# Reading a nanobody interface with a DUF4412 protein

The starting design is a 121-residue nanobody that sets all three of its binding loops (CDRs) against a largely hydrophobic surface of helices, strands and loops. Its target is a DUF4412 domain-containing protein from Pseudidiomarina, possibly just one domain of it.

Target sequence: MLMKKLILSALALCCSNLAWADGSATIMSGGTTSKVEFAEGKYLRMEAPESGGYMLMRDDKLYSVVSEGGAVMVVDIAAAMRAMGSAGQQESFWDDDIAEVKSFYKTGESETVAGITGEVYKLETLNQNGNAQTSILVLTEHETVVELSEAMYHMSQTLVSAAGEETPQSLAAMYNNVIAHGMGILRQGDEFELVSVTDTAPEADRFRLPAEPMQIPVNR

Starting binder: QVQLVESGGGLVQAGGSLRLSCAASGFSFGVWRMEWYRQAPGKEREGVASLMNFGHGTRYADSVKGRFTISRDNAKNTVYLQMNSLKPEDTAVYYCNVYVLLPERGFQDYWGQGTQVTVSA

Predicted starting complex, target first:
């Protein structure tokens, strides 16, 4: 009796999540614009238009794809990070200045980003020096933006896991305050801003590997 | 042949700023990580800043956090170190290091010849 009720509740939640929004976006991150394509909550392709390279997430793996001189190199990022770790590289890949999350709250203000109206939130933290920091987030329940944010969170977590690291406070705060609540990010301070988004599904071949991942020699 | 050329060093007064550049040439495959190191007279070489090829992979030595910024211009194959609020203890030869994944050789690293930074009191 109780087990059947729990299963039915889980199925209702799964059904509400089956309406994933595929799409593409242009984002600004770190002063650089990038095109991002995403599908089915598990595929992500993020281009760096100035360099011609991109990252591809598929099958719960993250790949780096670079083309130079007509040659294509596909690198499994987890395998590359393991090879670097075998060479004695022990430093963390994620430099997180957040020591503690103090509060996260809705301000009651709204902001329109990329034609989408979101709610303004504040994240209050202590940094590693014990100083208070305030970050502004503009959040939305817009389905396509939610899926974009979930895909980018998954990519970030895959990177952290590939490095063998614990989840940083900044990434945990994103999950706990945003992703777990069915929201997506329109803007985060000066570090991230959605420039445009469309819900037109990308062609499936945009998420195929263009070559087999390279074998990574461990020559130390 | 991969070659790295550092530039932008010089003499500056304490509190001033410099921007170092590391121009990479001669590689046909992806640069995986770019780093800045420094070596003061009579001291061991130490890491200053690190940039992974993909996004959020920046790291800084505690002594330079908040003052130095590493960045990249992919179109120019150039990495930068913006150094602000310079102190006399930042005086050193600064070296660029590039960590490249090669198909047949695995990870290989390359070093520049260095550029002198001198910060006067």
């Amino acid at each position: 009796m109780l087990m059947k009720k729990l299963i039915l509740s889980a199925l209702a939640l799964c059904c509400s999540n089956l309406a994933w929004a595929d799409g593409s976006a242009t984002i600004m991150s770190g002063g650089t614009t990038s095109k991002v394509e995403f599908a089915e909550g598990k595929y992500l392709r993020m281009e760096a238009p100035e360099s011609g390279g991109y990252m591809l997430m598929r099958d719960d793996k993250l790949y780096s794809v670079v083309s130079e001189g007509g040659a294509v190199m596909v690198v499994d990022i987890a395998a590359a990070m393991r090879a670097m770790g075998s060479a004695g590289q022990q430093e963390s890949f994620w430099d997180d200045d957040i020591a503690e999350v103090k509060s996260f709250y809705k301000t009651g203000e709204s902001e329109t980003v990329a034609g989408i109206t979101g709610e303004v939130y504040k994240l209050e933290t202590l940094n590693q020096n014990g100083n208070a920091q305030t970050s502004i987030l503009v959040l939305t329940e817009h389905e396509t933006v939610v899926e974009l944010s979930e895909a980018m969170y998954h990519m970030s977590q895959t990177l952290v896991s590939a490095a063998g690291e614990e989840t940083p406070q900044s990434l945990a705060a994103m999950y706990n305050n945003v992703i777990a609540h069915g929201m997506g990010i329109l803007r985060q301070g000066d570090e991230f801003e959605l420039v445009s988004v469309t819900d037109t599904a990308p062609e499936a071949d945009r998420f195929r590997l263009p070559a087999e991942p390279m074998q990574i020699p461990v020559n130390r | 042949q991969v070659q790295l050329v550092e530039s932008g060093g010089g003499l500056v007064q304490a509190g001033g700023s410099l921007r170092l550049s590391c121009a990479a040439s001669g590689f046909s495959f992806g640069v995986w990580r770019m780093e800045w190191y420094r070596q003061a007279p009579g001291k061991e070489r130490e890491g200053v800043a690190s940039l992974m090829n993909f996004g959020h992979g920046t790291r800084y030595a505690d002594s330079v956090k908040g003052r130095f910024t590493i960045s990249r211009d992919n179109a120019k194959n150039t990495v930068y170190l913006q150094m602000n609020s310079l102190k006399p203890e930042d005086t050193a030869v600064y070296y660029c290091n590039v960590y490249v994944l090669l198909p047949e050789r695995g990870f290989q690293d390359y070093w520049g010849q260095g550029t002198q930074v001198t910060v006067s009191a």

Numbering runs sequentially along each chain and follows no antibody scheme. Every structure and every effect on binding here is a computed judgment, not a measurement.

In CDR1, Phe29 rests on target Met73, and Trp32 on target Val75, Ile77 and Ala80. In CDR2, Met52 meets target Phe93, Phe54 lies against target Met55 and Ser64, and Arg59 forms a salt bridge with target Glu91. CDR3 places Tyr99 and Phe107 on the helix carrying target Met84, and Leu101 against target Val75, Met214 and Ile216.

Each step alters the reference, meaning the best design so far, and is compared with it.

## Step 1: Phe54Tyr + Arg105Ile

Does Phe54Tyr + Arg105Ile improve complementarity with the target?

Prediction: No, binding worsens, and the starting design remains the reference.

Tyrosine adds a hydroxyl to the ring beside target Met55 and Ser64, while isoleucine removes a CDR3 charge that only grazes target Pro217 and Asn219. The variant cannot be placed reliably. A hydroxyl may be costly to bury, but the two effects cannot be separated.

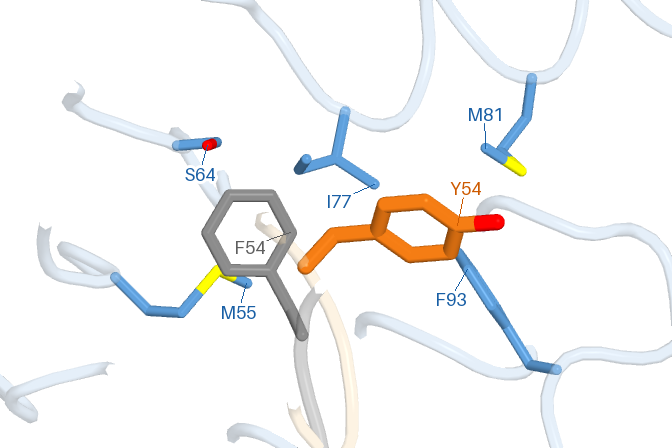
Phe54Tyr, with the old side chain in gray, the new in orange, and target Met55, Ser64, Ile77, Met81 and Phe93 in blue. The close-ups each come from a single predicted structure, whose polar contacts are dashed; the text goes by what most predictions agree on, which may be fewer bonds.

## Step 2: Gly30Lys + Met52Asp

After Gly30Lys + Met52Asp, how well does the nanobody bind?

Prediction: Probably less well than before, so neither change is kept.

In the reference, Gly30 brushes target Met73 and Met52 lies on target Phe93. No dependable pose emerges for the variant. Both changes bring a charge toward nonpolar neighbors, so either could be responsible.

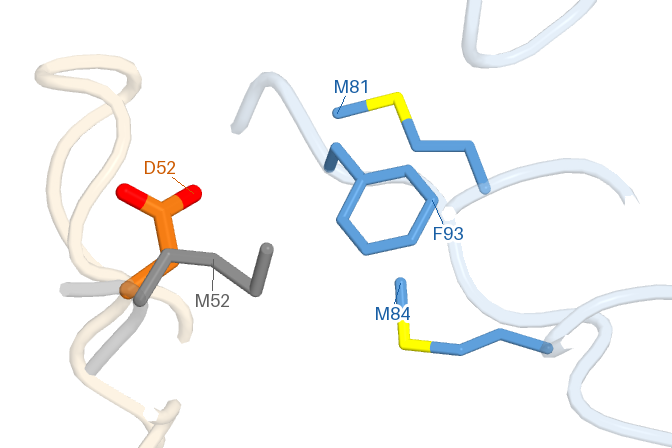
Met52Asp overlaid on the earlier pose, near target Met81, Met84 and Phe93.

## Step 3: Ser28Thr

What consequence does Ser28Thr have for binding?

Prediction: Essentially none, and the reference keeps its serine.

Ser28 in CDR1 hardly reaches target Glu68, whereas threonine, with its extra methyl group, leans on target Val66. The pose shifts: binder Val31 also meets Val66, binder His56 meets target Phe93, and binder Trp32 leaves target Ile77. The gains and the loss appear to cancel.

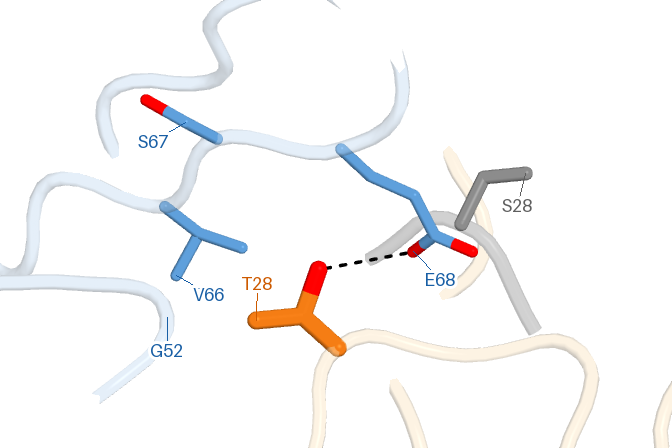
Ser28Thr with the old binder overlaid on the new pose, near target Gly52, Val66, Ser67 and Glu68.

## Step 4: Ser28Thr + Leu51Ile

Does Ser28Thr + Leu51Ile give a better fit?

Prediction: No, binding worsens, and the pair is dropped.

The variant's position on the target is uncertain. Ser28Thr alone is neutral, which suggests that Leu51Ile or the combination is the problem. Yet Leu51 in CDR2 has no consistent target contact, so the contacts do not explain the result.

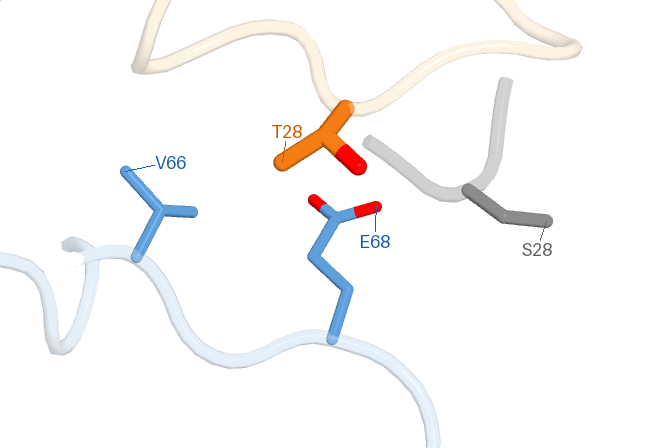
Ser28Thr overlaid on the earlier pose, beside target Val66 and Glu68.

## Step 5: Gly30Tyr

How well does the nanobody bind after Gly30Tyr?

Prediction: Probably far better than before, and this becomes the reference.

Glycine has no side chain and only skims target Met73. Tyrosine spreads over the target's strand residues Ser64, Val66, Met73 and Val75, and hydrogen-bonds to Ser64. A broad ring with a polar tip plausibly suits this hydrophobic patch with its embedded serine.

The pose also adjusts. Binder Trp32 trades target Val75 for Met81, framework Arg72 forms a salt bridge with target Glu68, and framework Asn74 hydrogen-bonds to the backbone of target Ser51.

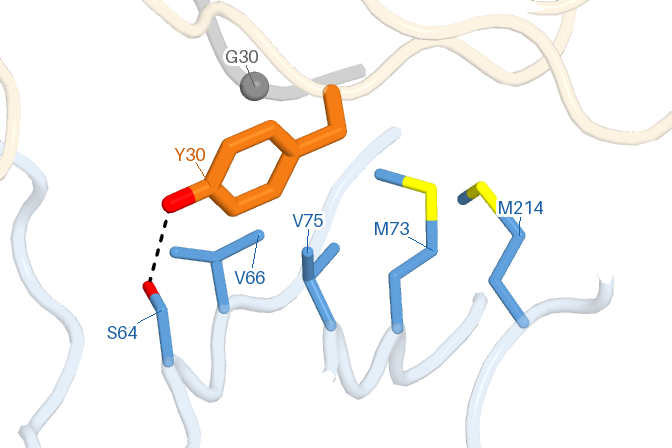
Gly30Tyr among target Ser64, Val66, Met73, Val75 and Met214.

## Step 6: Pro103Leu

What does Pro103Leu do to binding?

Prediction: Binding becomes weaker, so proline stays.

Pro103 lightly touches target Met214 and Gln215, and leucine sits more fully on Met214, so contact alone does not account for the loss. Proline restricts the backbone and may hold CDR3 in a useful shape.

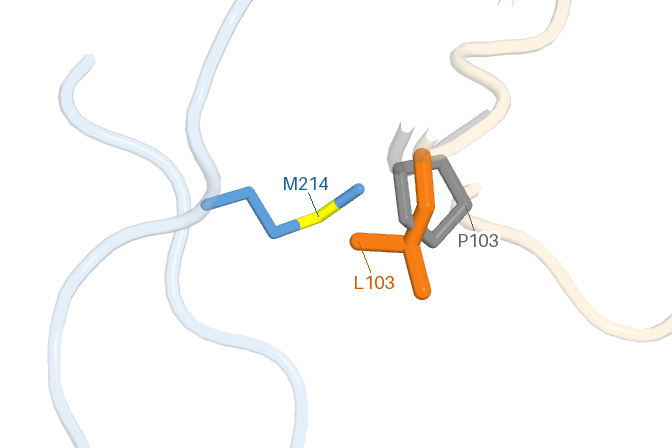
Pro103Leu beside target Met214.

## Step 7: Tyr99Phe

Does Tyr99Phe improve complementarity at the interface?

Prediction: No, binding is about unchanged, and tyrosine is retained.

Both rings lie against target Met84 and Gln89, although elsewhere binder His56 loses touch with target Trp94. The hydroxyl seems to contribute little in this design.

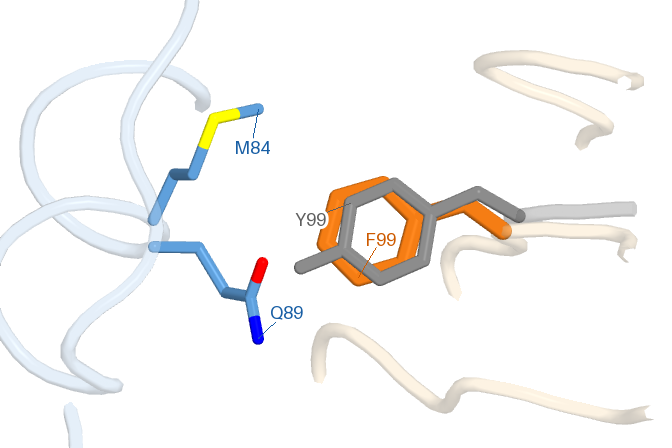
Tyr99Phe next to target Met84 and Gln89.

## Step 8: Tyr30Gly + Phe107Leu

After Tyr30Gly + Phe107Leu, how well does the design bind?

Prediction: Probably far less well, and the reference stands.

Glycine removes the ring and its hydrogen bond to target Ser64, while leucine replaces the ring on target Ala80, Ala83 and Met84. No trustworthy pose results. Step 5 makes the loss of Tyr30 a likely cause, though leucine's share is unknown.

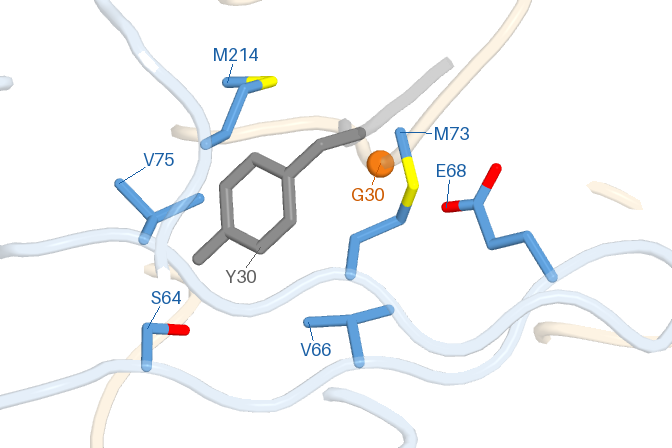
Tyr30Gly facing target Ser64, Val66, Glu68, Met73, Val75 and Met214.

## Step 9: Leu51Ile + Tyr99Leu

What effect does Leu51Ile + Tyr99Leu have on binding?

Prediction: Little or none, and neither change is carried forward.

Binder Leu51 now rests on target Glu50, which isoleucine only grazes. Leu99 likewise draws back from target Met84 and Gln89. Binder Pro103 settles onto target Met214, and the salt bridge from binder Arg72 to target Glu68 disappears. Since isoleucine is tolerated here, the loss in step 4 probably depends on context.

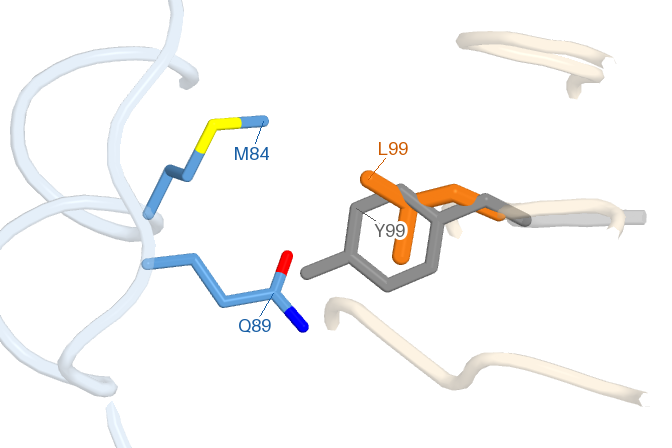
Tyr99Leu alongside target Met84 and Gln89.

## Step 10: Gly55Asp + Leu102Ser

Does Gly55Asp + Leu102Ser improve the match to the target?

Prediction: Yes, binding improves, and both changes join the reference.

Gly55 in CDR2 scarcely meets target Leu159, whereas aspartate lies against target Met55. Position 102 in CDR3 stays at the fringe, near target Met214. Binder His56 exchanges target Trp94 for Ala48, and binder Pro103 closes onto Met214. The framework loses Arg72's salt bridge to target Glu68 and Asn74's hydrogen bond to the backbone of target Pro49.

Replacing glycine may steady CDR2, and serine may suit an exposed position, but neither change is tested alone.

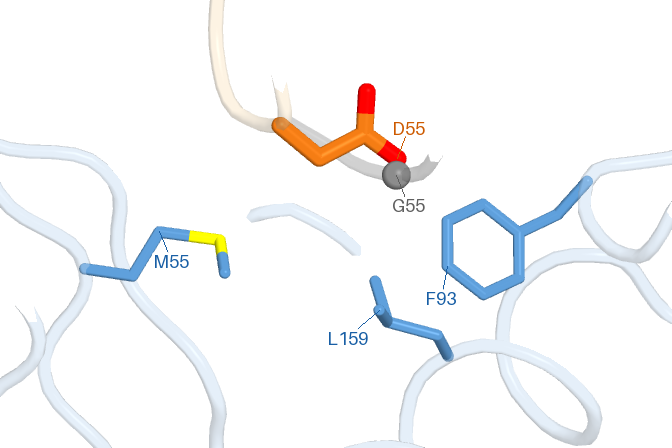
Gly55Asp with target Met55, Phe93 and Leu159.

## Step 11: Phe54His

With Phe54His in place, how well does the nanobody bind?

Prediction: Probably far less well than before, so phenylalanine remains.

In the reference, Phe54 nestles among target Met55, Ile77, Met81, Phe93 and Leu159. With histidine, the complex has no convincing arrangement. The smaller, more polar ring probably finds poor partners for its nitrogens in this oily pocket, a reading that also fits the tyrosine in step 1.

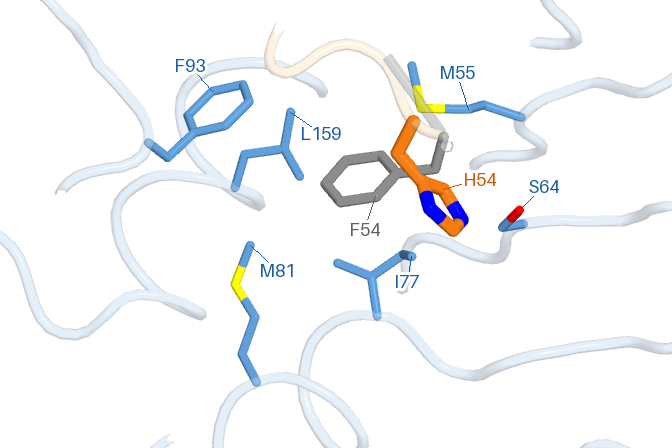
Phe54His overlaid on the earlier pose, among target Met55, Ile77, Met81, Phe93 and Leu159.

## Step 12: Phe107Val

What consequence does Phe107Val have for binding?

Prediction: Binding becomes stronger, and valine enters the reference.

Phenylalanine covers target Ala80, Ala83 and Met84, while valine sits farther along the helix, on Ala83, Met84 and Ala87. Binder Arg33 gains a hydrogen bond to target Gln89, and binder His56 and Asn74 reach target Glu50, although binder Leu101 leaves target Met214. A compact, branched side chain may let the nanobody seat more closely.

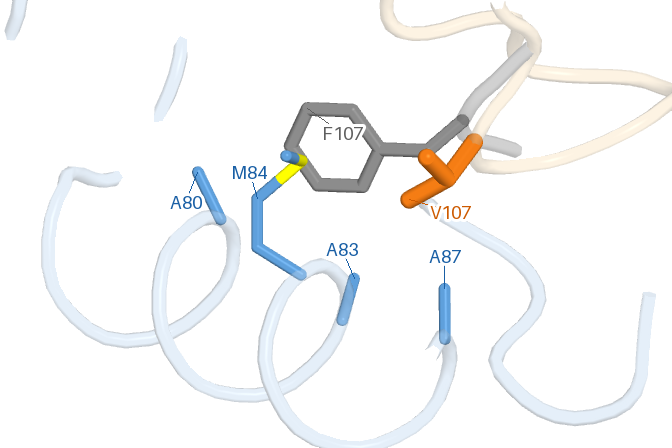
Phe107Val against target Ala80, Ala83, Met84 and Ala87.

## Step 13: Tyr99Leu + Val107Leu

Does Tyr99Leu + Val107Leu make the surfaces more complementary?

Prediction: No, binding worsens greatly, and both changes are discarded.

Tyr99 now hydrogen-bonds to target Gln89 as well as lying on it and Met84, and Leu99 keeps only Met84. Leu107 gives up target Ala83 and Ala87 for Gln89, and binder Asn74 slips off target Glu50. Because Tyr99Leu is tolerated in step 9, the longer side chain at 107 is a suspect, but Tyr99 may also matter more in this reference.

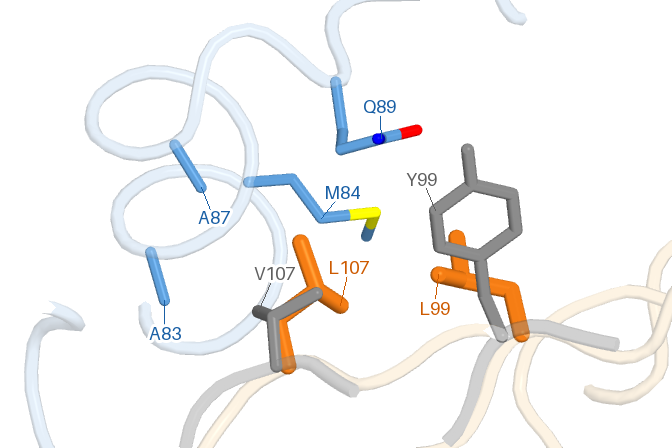
Tyr99Leu + Val107Leu near target Ala83, Met84, Ala87 and Gln89.

## Step 14: Tyr30Leu

After Tyr30Leu, how well does the nanobody bind?

Prediction: Probably far less well, and the reference keeps tyrosine.

The variant finds no reliable placement. Leucine cannot hydrogen-bond to target Ser64 through its side chain, and it lacks the flat ring that spans target Val66, Met73 and Val75. Hydrophobicity alone appears insufficient here.

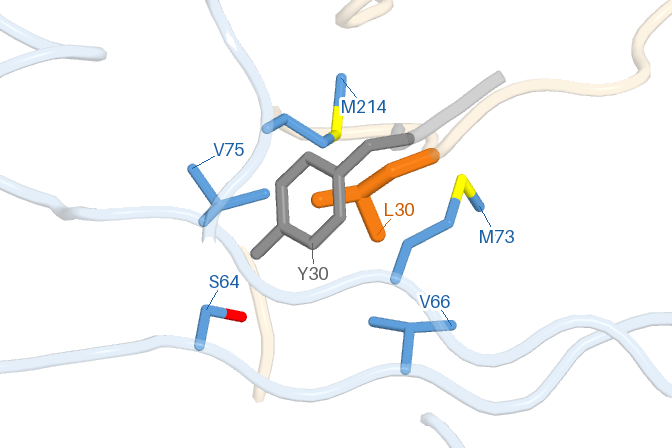
Tyr30Leu opposite target Ser64, Val66, Met73, Val75 and Met214.

## What this target wants

The best design of the series comes from step 12 and carries Gly30Tyr + Gly55Asp + Leu102Ser + Phe107Val. It is predicted to bind far better than the start, with a confidently modelled interface.

Final binder: QVQLVESGGGLVQAGGSLRLSCAASGFSFYVWRMEWYRQAPGKEREGVASLMNFDHGTRYADSVKGRFTISRDNAKNTVYLQMNSLKPEDTAVYYCNVYVLSPERGVQDYWGQGTQVTVSA

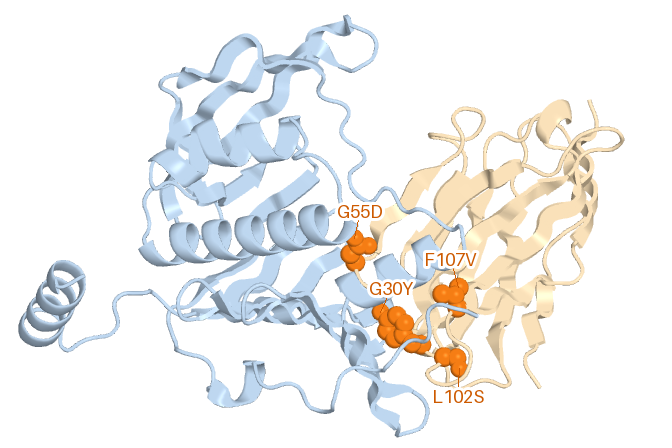
The whole final complex, with the target in pale blue, the binder in pale orange, and side chains that differ from the start as orange spheres.

The predictions favor two aromatic anchors on the binder: tyrosine at 30, covering the target's strands and bonding to Ser64, and phenylalanine at 54, filling the pocket around target Met55 and Phe93. At 107 they prefer a compact valine against the alanine-rich helix. Asp55 and Ser102 are favored as a pair, proline is preferred to leucine at 103, and an aromatic ring is the cautious choice at 99.

In the final model, binder Trp32, Met52 and Leu101 extend the hydrophobic contact, while binder Arg33 and Arg72 pair with target Glu91 and Glu68, respectively. No step isolates their contributions.

The predictions argue against giving up the ring at 30 or making the ring at 54 more polar. More tentatively, since the evidence comes from paired changes, they also discourage charge at 30 or 52 and leucine at 107.